# Nanobody side chains at the surface of a DUF86 protein

The target is a bacterial DUF86 domain-containing protein. The site considered here is mostly helical, with a few loop residues, and presents a mix of nonpolar, polar and charged side chains.

Target sequence: MSEKDKEYLLDILESIHKIKNYIKDIPDCDTFYSQEIIFDAVLMNFVVIGESVVKLSARITGKYKEIEWSKIKGLRNIIAHDYFGIDAEEIWQIIKNNLPIFENQIKPLLEK

The binder is a 122-residue nanobody (VHH), which starts as: QVQLVESGGGMVQPGGSLRLSCAASGFTISSYGMSWVRRAPGKGPEWVSTISWLLDNKYYADSVKGRFTISRDNAKNTLYLQMNSLKPEDTALYYCARKSVDRRRRKRETYWGQGTQVTVSS

Modelled complex:
Amino acid sequence: MSEKDKEYLLDILESIHKIKNYIKDIPDCDTFYSQEIIFDAVLMNFVVIGESVVKLSARITGKYKEIEWSKIKGLRNIIAHDYFGIDAEEIWQIIKNNLPIFENQIKPLLEK
Amino acid sequence: QVQLVESGGGMVQPGGSLRLSCAASGFTISSYGMSWVRRAPGKGPEWVSTISWLLDNKYYADSVKGRFTISRDNAKNTLYLQMNSLKPEDTALYYCARKSVDRRRRKRETYWGQGTQVTVSS
Repeated sequence: MSEKDKEYLLDILESIHKIKNYIKDIPDCDTFYSQEIIFDAVLMNFVVIGESVVKLSARITGKYKEIEWSKIKGLRNIIAHDYFGIDAEEIWQIIKNNLPIFENQIKPLLEK
Repeated sequence: QVQLVESGGGMVQPGGSLRLSCAASGFTISSYGMSWVRRAPGKGPEWVSTISWLLDNKYYADSVKGRFTISRDNAKNTLYLQMNSLKPEDTALYYCARKSVDRRRRKRETYWGQGTQVTVSS
């Protein structure tokens, strides 16, 4: 694993931890959506995650095919191009259901 | 222009299977949440299943869990509902729906097809 790939994986983990921290005291989706600054900060960190995934070498993304790399890049594209069409409920579901899985998939790559 | 055209309905005996199709035009189905909704005789609309556009998460009403499977083929721009172990209470007009959100206008819109009839009887 190159030093650049390691840096991108660290950037991904940092952004995941920022998202978790921003929403740690938010009890539900309605509250999440109503706090515009937190909503936008969460979206920006998903963009950072997607940018970092785009920069990962094909060696990494090809070796760890169980990780849904293309969907993560797709989320970044939607945020960049269709910001006003984003449903906060879907983002909330990603945070609660998909983000913990992704974090657990990324952490082991850095221990190698 | 957004259009949704459902097909694949018909008559089937209890325990049978059908696959519904929803051909989409005017938009890319992978960029939107897509749902199946049904309307039984004399009843209002009942949500059946949703596939989210973010990460393809799939959700089902309790009444159909384990029997129905939502999917899509992005190359054909088509949404599917595989219905197995059909029961008489599944008899309904089945609609394909696209959800869209416009936060600038504070609007949530749903686009509907014309529906396809499913009749489950012996």

Nothing here is measured in the laboratory: all structures and effects on binding come from computation. Residues are numbered sequentially along each chain, rather than by an antibody scheme. Each mutant carries a swap in one of the nanobody's binding loops (CDR1, CDR2 or CDR3) and is compared with the current lead, the best design so far. The starting design has no reliably predicted position on the target.

## CDR1 and CDR2

Is predicted binding to the target preserved in the Gly33→Ser mutant?

Result: Yes, essentially preserved. The swap adds a small hydroxyl-bearing side chain to CDR1. Neither version can be placed on the target with confidence, so there are no contacts to interpret, and the starting design remains the lead.

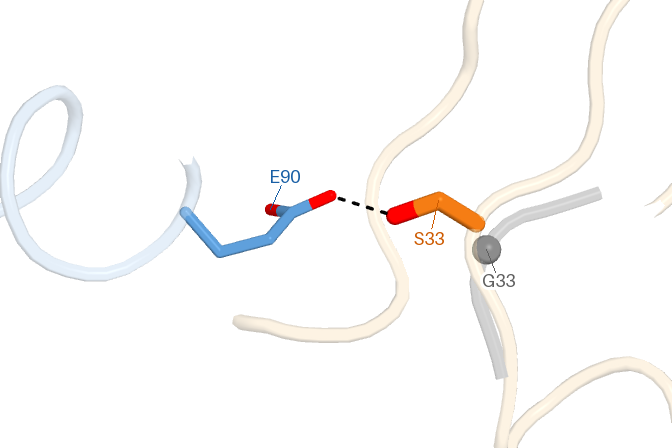
Gly33→Ser is shown with target Glu90, with the old side chain in gray, the new one in orange and the target in blue. Only one of the repeated predictions is pictured each time, with dashes for its possible hydrogen bonds; the text counts only contacts that most of the models share.

True or false: compared with the current lead, Asp56→Glu changes predicted binding very little.

Result: True. This CDR2 swap keeps the negative charge and lengthens the side chain by one carbon. The binder's placement stays uncertain, and the swap is not kept.

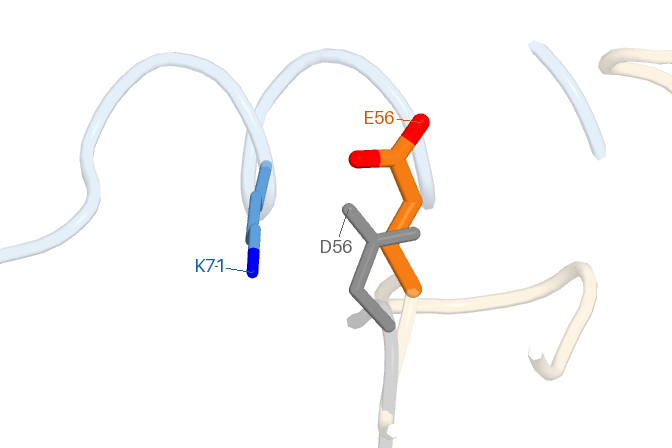
Asp56→Glu is shown with target Lys71.

## CDR3 and neighboring CDR1

Is Val101→Thr expected to strengthen binding to the target?

Result: Yes, it strengthens predicted binding. The binder now takes a well-defined pose, in which Thr101 of CDR3 rests against target Tyr33 and hydrogen-bonds through its backbone to target Asp87. Threonine resembles valine with a hydroxyl replacing one methyl, which may suit this partly acidic surface. The mutant becomes the current lead.

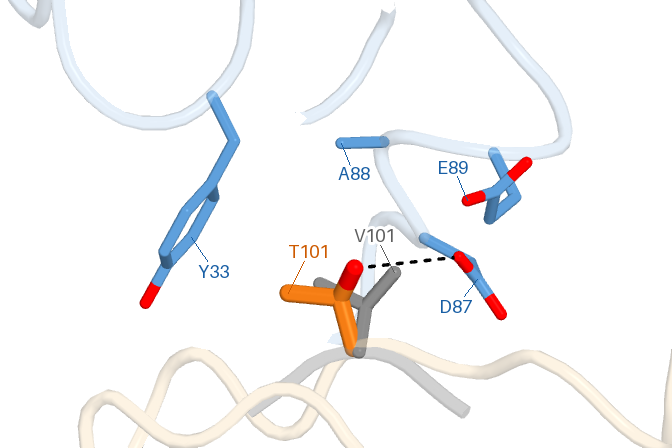
Val101→Thr is shown with target Tyr33, Asp87, Ala88 and Glu89, with the old binder laid onto the new pose.

With Thr101 in place, does Gly33→Ser reduce the binder's predicted affinity?

Result: Yes, computed affinity seems to decrease. Binder Gly33 only grazes target Glu90, and with serine the pose becomes uncertain. This arrangement may leave little room for a side chain, and glycine stays.

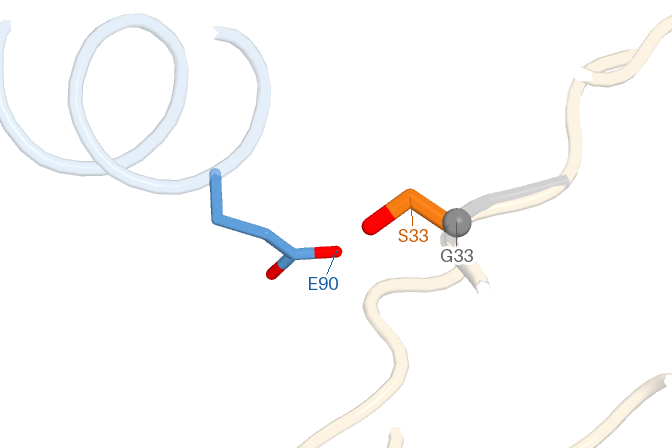
Gly33→Ser is shown with target Glu90, with the mutant laid onto the earlier design's pose.

In predicted binding, is Arg108→Tyr an improvement or a regression over the current lead?

Result: A regression. Arg108 in CDR3 lies against target Asp30 and Tyr33 and forms salt bridges with target Asp30 and Glu89. Tyrosine has no positive charge to offer these carboxylates, which may be why the mutant lacks a dependable pose.

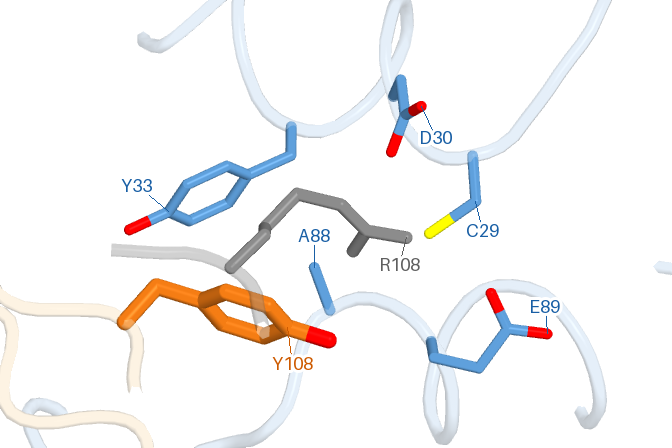
Arg108→Tyr is shown with target Asp30, Tyr33 and Glu89.

Is modelled binding preserved in the Ser100→Tyr mutant?

Result: No, it is predicted to fall. Ser100 in CDR3 makes only glancing contact with target Asp87, yet tyrosine leaves the binder without a clear placement. So light a contact hardly explains the loss, though a bulky ring could disturb the loop's shape.

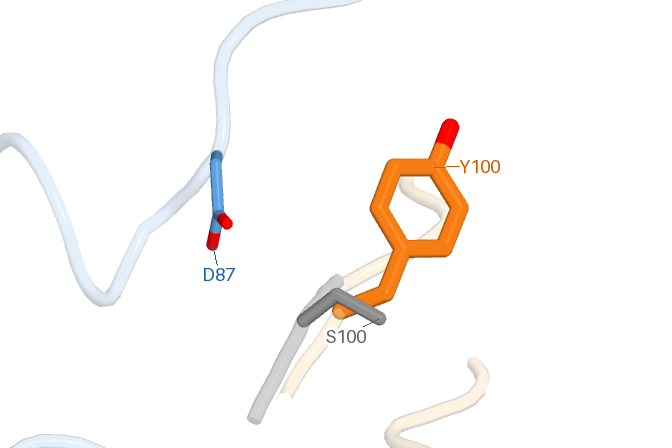
Ser100→Tyr is shown with target Asp87.

True or false: compared with the current lead, Ser100→Gln changes computed binding very little.

Result: False; predicted binding deteriorates. The pose in which serine brushes target Asp87 again gives way to an uncertain one. Glutamine is polar and flexible but, like tyrosine, larger than serine, which suggests that size matters here.

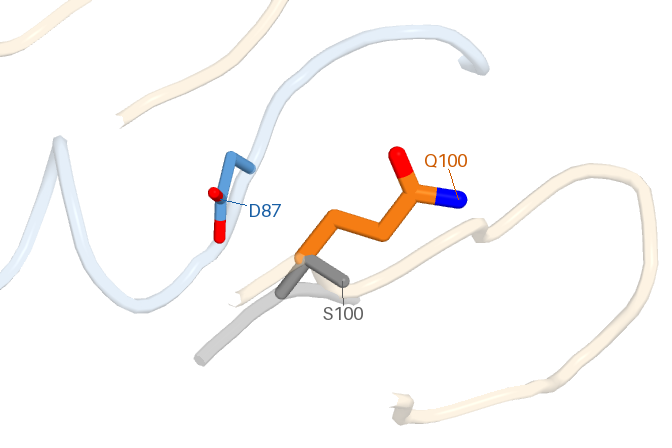
Ser100→Gln is shown with target Asp87.

Does Arg103→Phe strengthen predicted binding?

Result: No, modelled binding gets much weaker. Arg103 in CDR3 lies against target Phe39 and Tyr83 and hydrogen-bonds to both the backbone and the side chain of that tyrosine. With phenylalanine, no convincing pose emerges. A phenyl ring can pack among aromatics but cannot donate these hydrogen bonds, so nonpolar contact alone appears insufficient.

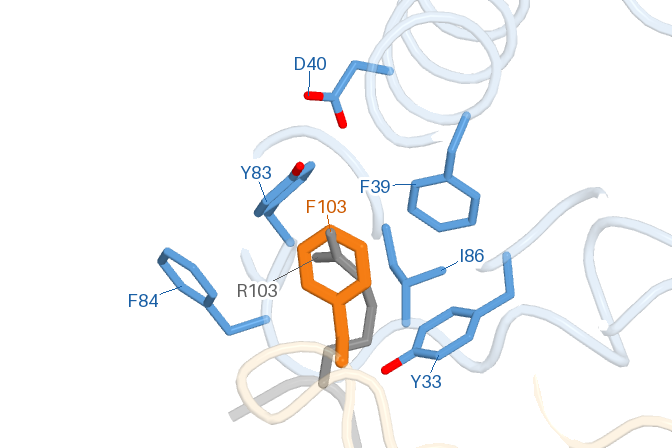
Arg103→Phe is shown with target Tyr33, Phe39, Tyr83 and Phe84.

Does Arg108→Thr reduce the binder's computed affinity?

Result: Yes, predicted affinity seems to decrease, and the binder's position becomes unclear. Short, neutral threonine cannot reproduce the salt bridges to target Asp30 and Glu89. Together with the tyrosine mutant, this suggests that the present pose relies on them. The lead still carries only Val101→Thr.

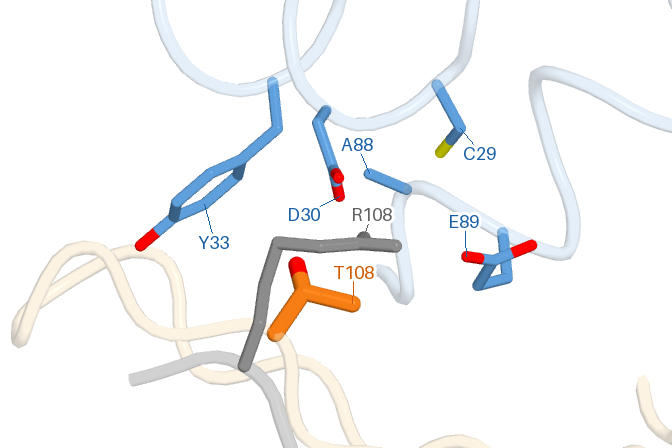
Arg108→Thr is shown with target Asp30, Tyr33 and Glu89, with the mutant laid onto the earlier design's pose.

## Binder positions 53 and 108

In modelled binding, is Trp53→Arg an improvement or a regression over the current lead?

Result: A large predicted improvement. Trp53 in CDR2 leans on target Glu90 and hydrogen-bonds to it through both backbone and side chain. Arginine instead forms a salt bridge with target Asp82 and a hydrogen bond to the backbone of target Gly85, tasks well suited to its long, positively charged side chain.

The pose also shifts. Binder Leu54 gains packing against target Ile91 and Ile94, and binder Leu55 against target Asn98. Hydrogen bonds are lost from the binder's Leu54 backbone to target Glu90, and from its Leu55 backbone and Asn57 to target Lys71. The benefit probably reflects both the charge pairing and the new seating of the loop. The current lead is now Trp53→Arg/Val101→Thr.

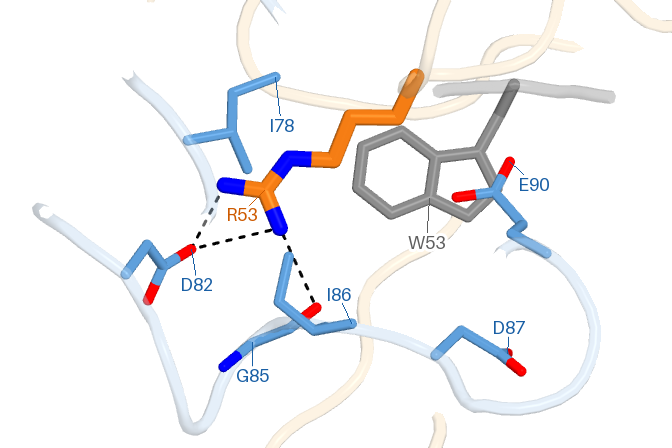
Trp53→Arg is shown with target Ile78, Asp82, Gly85 and Glu90.

Is predicted binding preserved in the Arg53→Phe mutant?

Result: No, computed binding is reduced. Phenylalanine gives up the bonds to target Asp82 and Gly85 and settles against target Asp87 and Glu90, with a backbone hydrogen bond to the latter. The pose moves again, drawing binder Leu54 off target Leu75, Ile91 and Ile94.

Hydrogen bonds return between the binder's Leu54 backbone and target Glu90, and between binder Asn57 and target Lys71, while binder Tyr59 meets target Asn97. These gains apparently do not compensate. Both aromatic residues tried at position 53 seem to seat CDR2 less favorably than arginine, which stays.

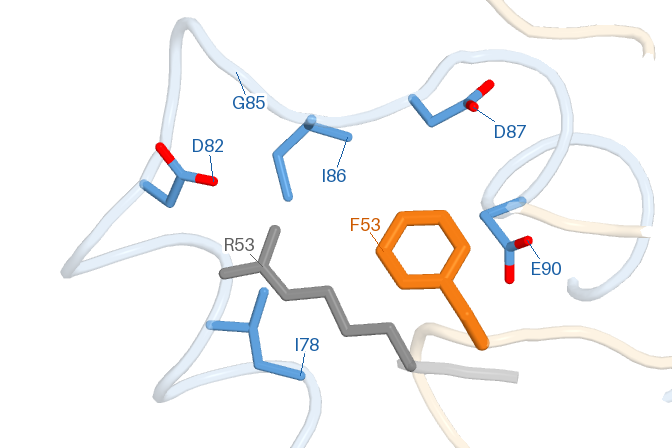
Arg53→Phe is shown with target Asp82, Gly85, Asp87 and Glu90.

True or false: compared with the current lead, Arg108→Asn changes modelled binding very little.

Result: True. In this lead's pose, binder Arg108 forms a salt bridge with target Asp87. Asparagine makes no lasting target contact, and binder Thr101 also loses its hold on target Asp87. The contacts do not explain why this costs so little, although Arg108 has a different partner now than when tyrosine and threonine were tried. The lead keeps arginine.

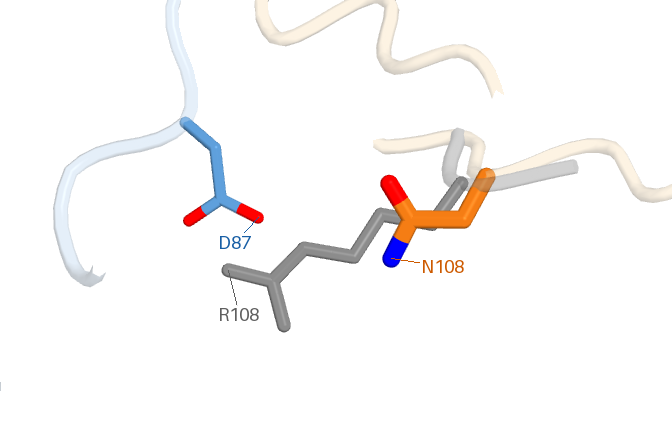
Arg108→Asn is shown with target Asp87.

## The CDR2 leucines

Is Leu55→His expected to strengthen binding?

Result: No, predicted binding gets far weaker. Binder Leu55 nestles among target Lys71, Leu75, Ile94 and Asn98, whereas the histidine mutant cannot be placed reliably. A flat, polar ring is probably a poor substitute for leucine against the nonpolar parts of these helices.

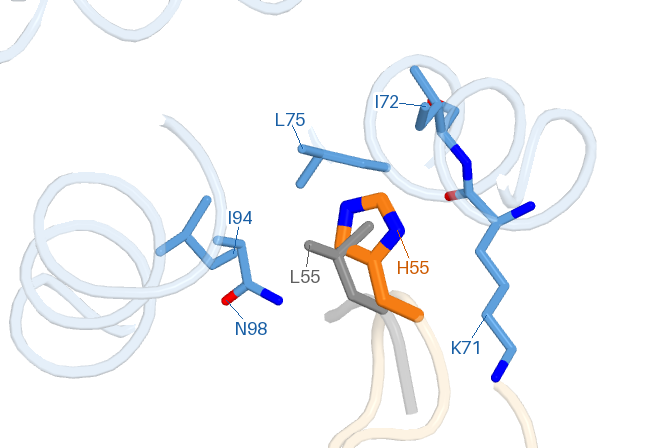
Leu55→His is shown with target Lys71, Leu75, Ile94 and Asn98, with the mutant laid onto the earlier design's pose.

Does Leu54→Val reduce the binder's predicted affinity?

Result: Yes, computed affinity seems to drop sharply. Binder Leu54 contacts target Leu75, Ile78, Glu90, Ile91 and Ile94, of which valine retains only Leu75 and Ile94. Binder Leu55 also loses touch with target Leu75. Valine is nonpolar but apparently too short to fill this patch, and a new salt bridge from binder Arg53 to target Glu90 does not make up the difference.

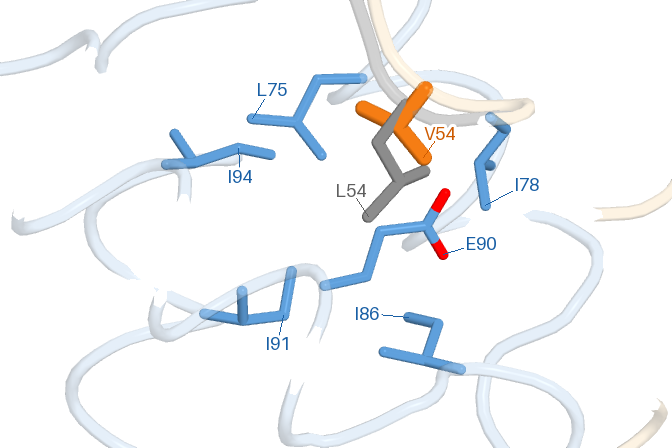
Leu54→Val is shown with target Leu75, Ile78, Ile91 and Ile94.

In computed binding, is Leu54→Phe an improvement or a regression over the current lead?

Result: A regression. Phenylalanine keeps leucine's partners and also reaches target Ile86, while binder Arg53 gains a salt bridge with target Glu90. However, binder Leu55 loses contact with target Ile94. The larger ring may displace its neighbor, so touching more of the target need not mean a better fit. Both leucines stay.

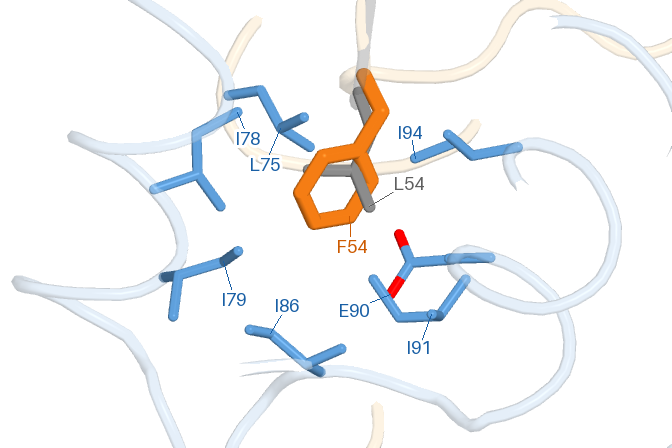
Leu54→Phe is shown with target Leu75, Ile78, Ile86, Ile91 and Ile94.

## Around target Lys71, Asp87 and Glu90

Is modelled binding preserved in the Thr101→Trp mutant?

Result: No, it is predicted to weaken. In the current lead, Thr101 both touches target Asp87 and hydrogen-bonds to it. Tryptophan keeps the contact but loses the bond, although binder Arg103 gains one to target Tyr83. A small hydroxyl-bearing residue seems to suit this spot better than a bulky ring.

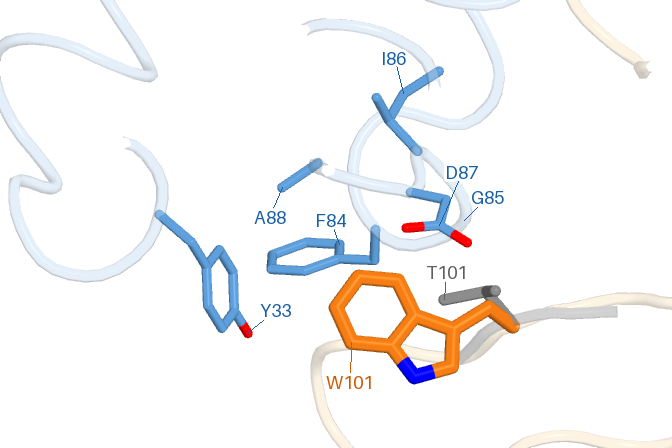
Thr101→Trp is shown with target Tyr33, Phe84 and Asp87.

True or false: compared with the current lead, Asp56→Ala changes predicted binding very little.

Result: True. Asp56 in CDR2 rests against target Lys71 without forming a salt bridge. Alanine only skims that lysine, and the backbone of binder Leu54 gains a hydrogen bond to target Glu90. The negative charge appears dispensable, but the swap offers no clear gain and is not carried forward.

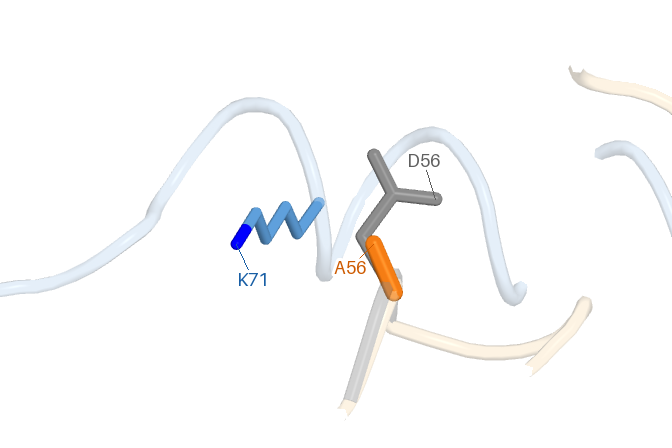
Asp56→Ala is shown with target Lys71.

Does Arg103→Glu strengthen computed binding?

Result: No, predicted binding gets weaker. Binder Arg103 sits among target Tyr33, Phe39, Tyr83 and Phe84 and hydrogen-bonds to the backbones of target Tyr83 and Ile86. Glutamate keeps a backbone-to-backbone bond with target Phe84 and still touches target Tyr33, now bonding to it through its own backbone, but loses the other contacts.

It also presses a negative charge against target Asp87, with which binder Thr101 loses its hydrogen bond and packing. Repulsion and the loss of arginine's network probably both contribute.

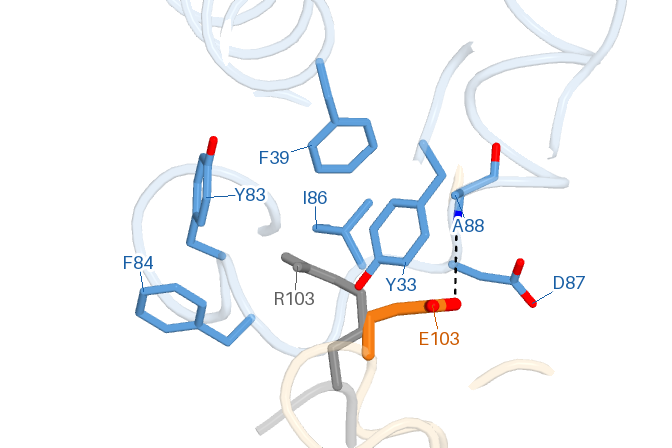
Arg103→Glu is shown with target Tyr33, Phe39, Tyr83, Phe84 and Asp87.

With Arg53 and Thr101 in place, does Gly33→Ser reduce the binder's predicted affinity?

Result: No, computed affinity seems to increase. Gly33 in CDR1 has no consistent target contact in this pose, while serine hydrogen-bonds to target Glu90. The same swap was neutral in the starting design and unfavorable with Val101→Thr alone. A plausible reason is that replacing binder Trp53, with the accompanying shift in pose, leaves target Glu90 accessible to serine. This mutant becomes the current lead.

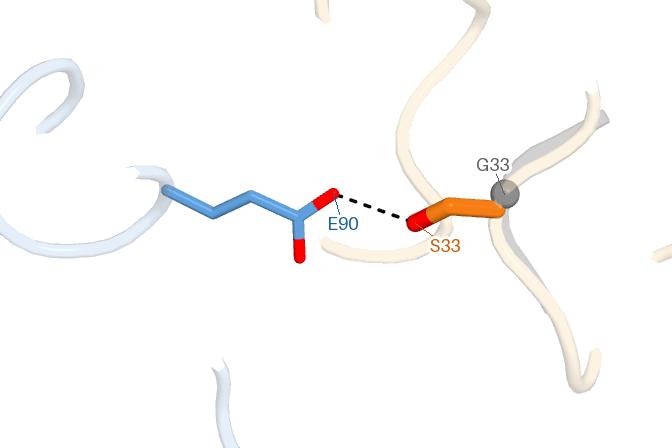
Gly33→Ser is shown with target Glu90.

## The whole interface

The best design overall is Gly33→Ser/Trp53→Arg/Val101→Thr. Its interface is modelled with confidence, and it is predicted to bind far better than the starting nanobody.

Final sequence: QVQLVESGGGMVQPGGSLRLSCAASGFTISSYSMSWVRRAPGKGPEWVSTISRLLDNKYYADSVKGRFTISRDNAKNTLYLQMNSLKPEDTALYYCARKSTDRRRRKRETYWGQGTQVTVSS

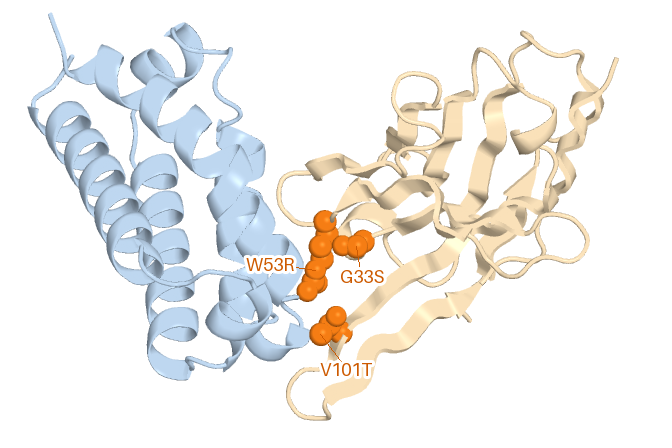
The final complex is shown with the target in pale blue, the binder in pale orange and the side chains that differ from the start as orange spheres.

On the target's helices, the predictions favor leucines at binder positions 54 and 55, which together cover target Leu75, Ile78, Ile91 and Ile94. Along the adjoining loop, they favor two arginines. Binder Arg53 pairs with target Asp82, and binder Arg103 lies among aromatic rings while bonding to the target backbone. Small hydroxyl-bearing residues complete the pattern, with binder Thr101 bonding to target Asp87 and, once Arg53 is present, binder Ser33 to target Glu90.

Binder position 56 appears tolerant, and the value of Arg108 seems to depend on the pose. The predictions argue against enlarging binder Ser100, placing an aromatic ring at 53, 101 or 103, or putting a negative charge at 103. They also disfavor histidine at 55 and either a shorter or a bulkier side chain at 54, where this target appears to want nonpolar groups of closely matched size.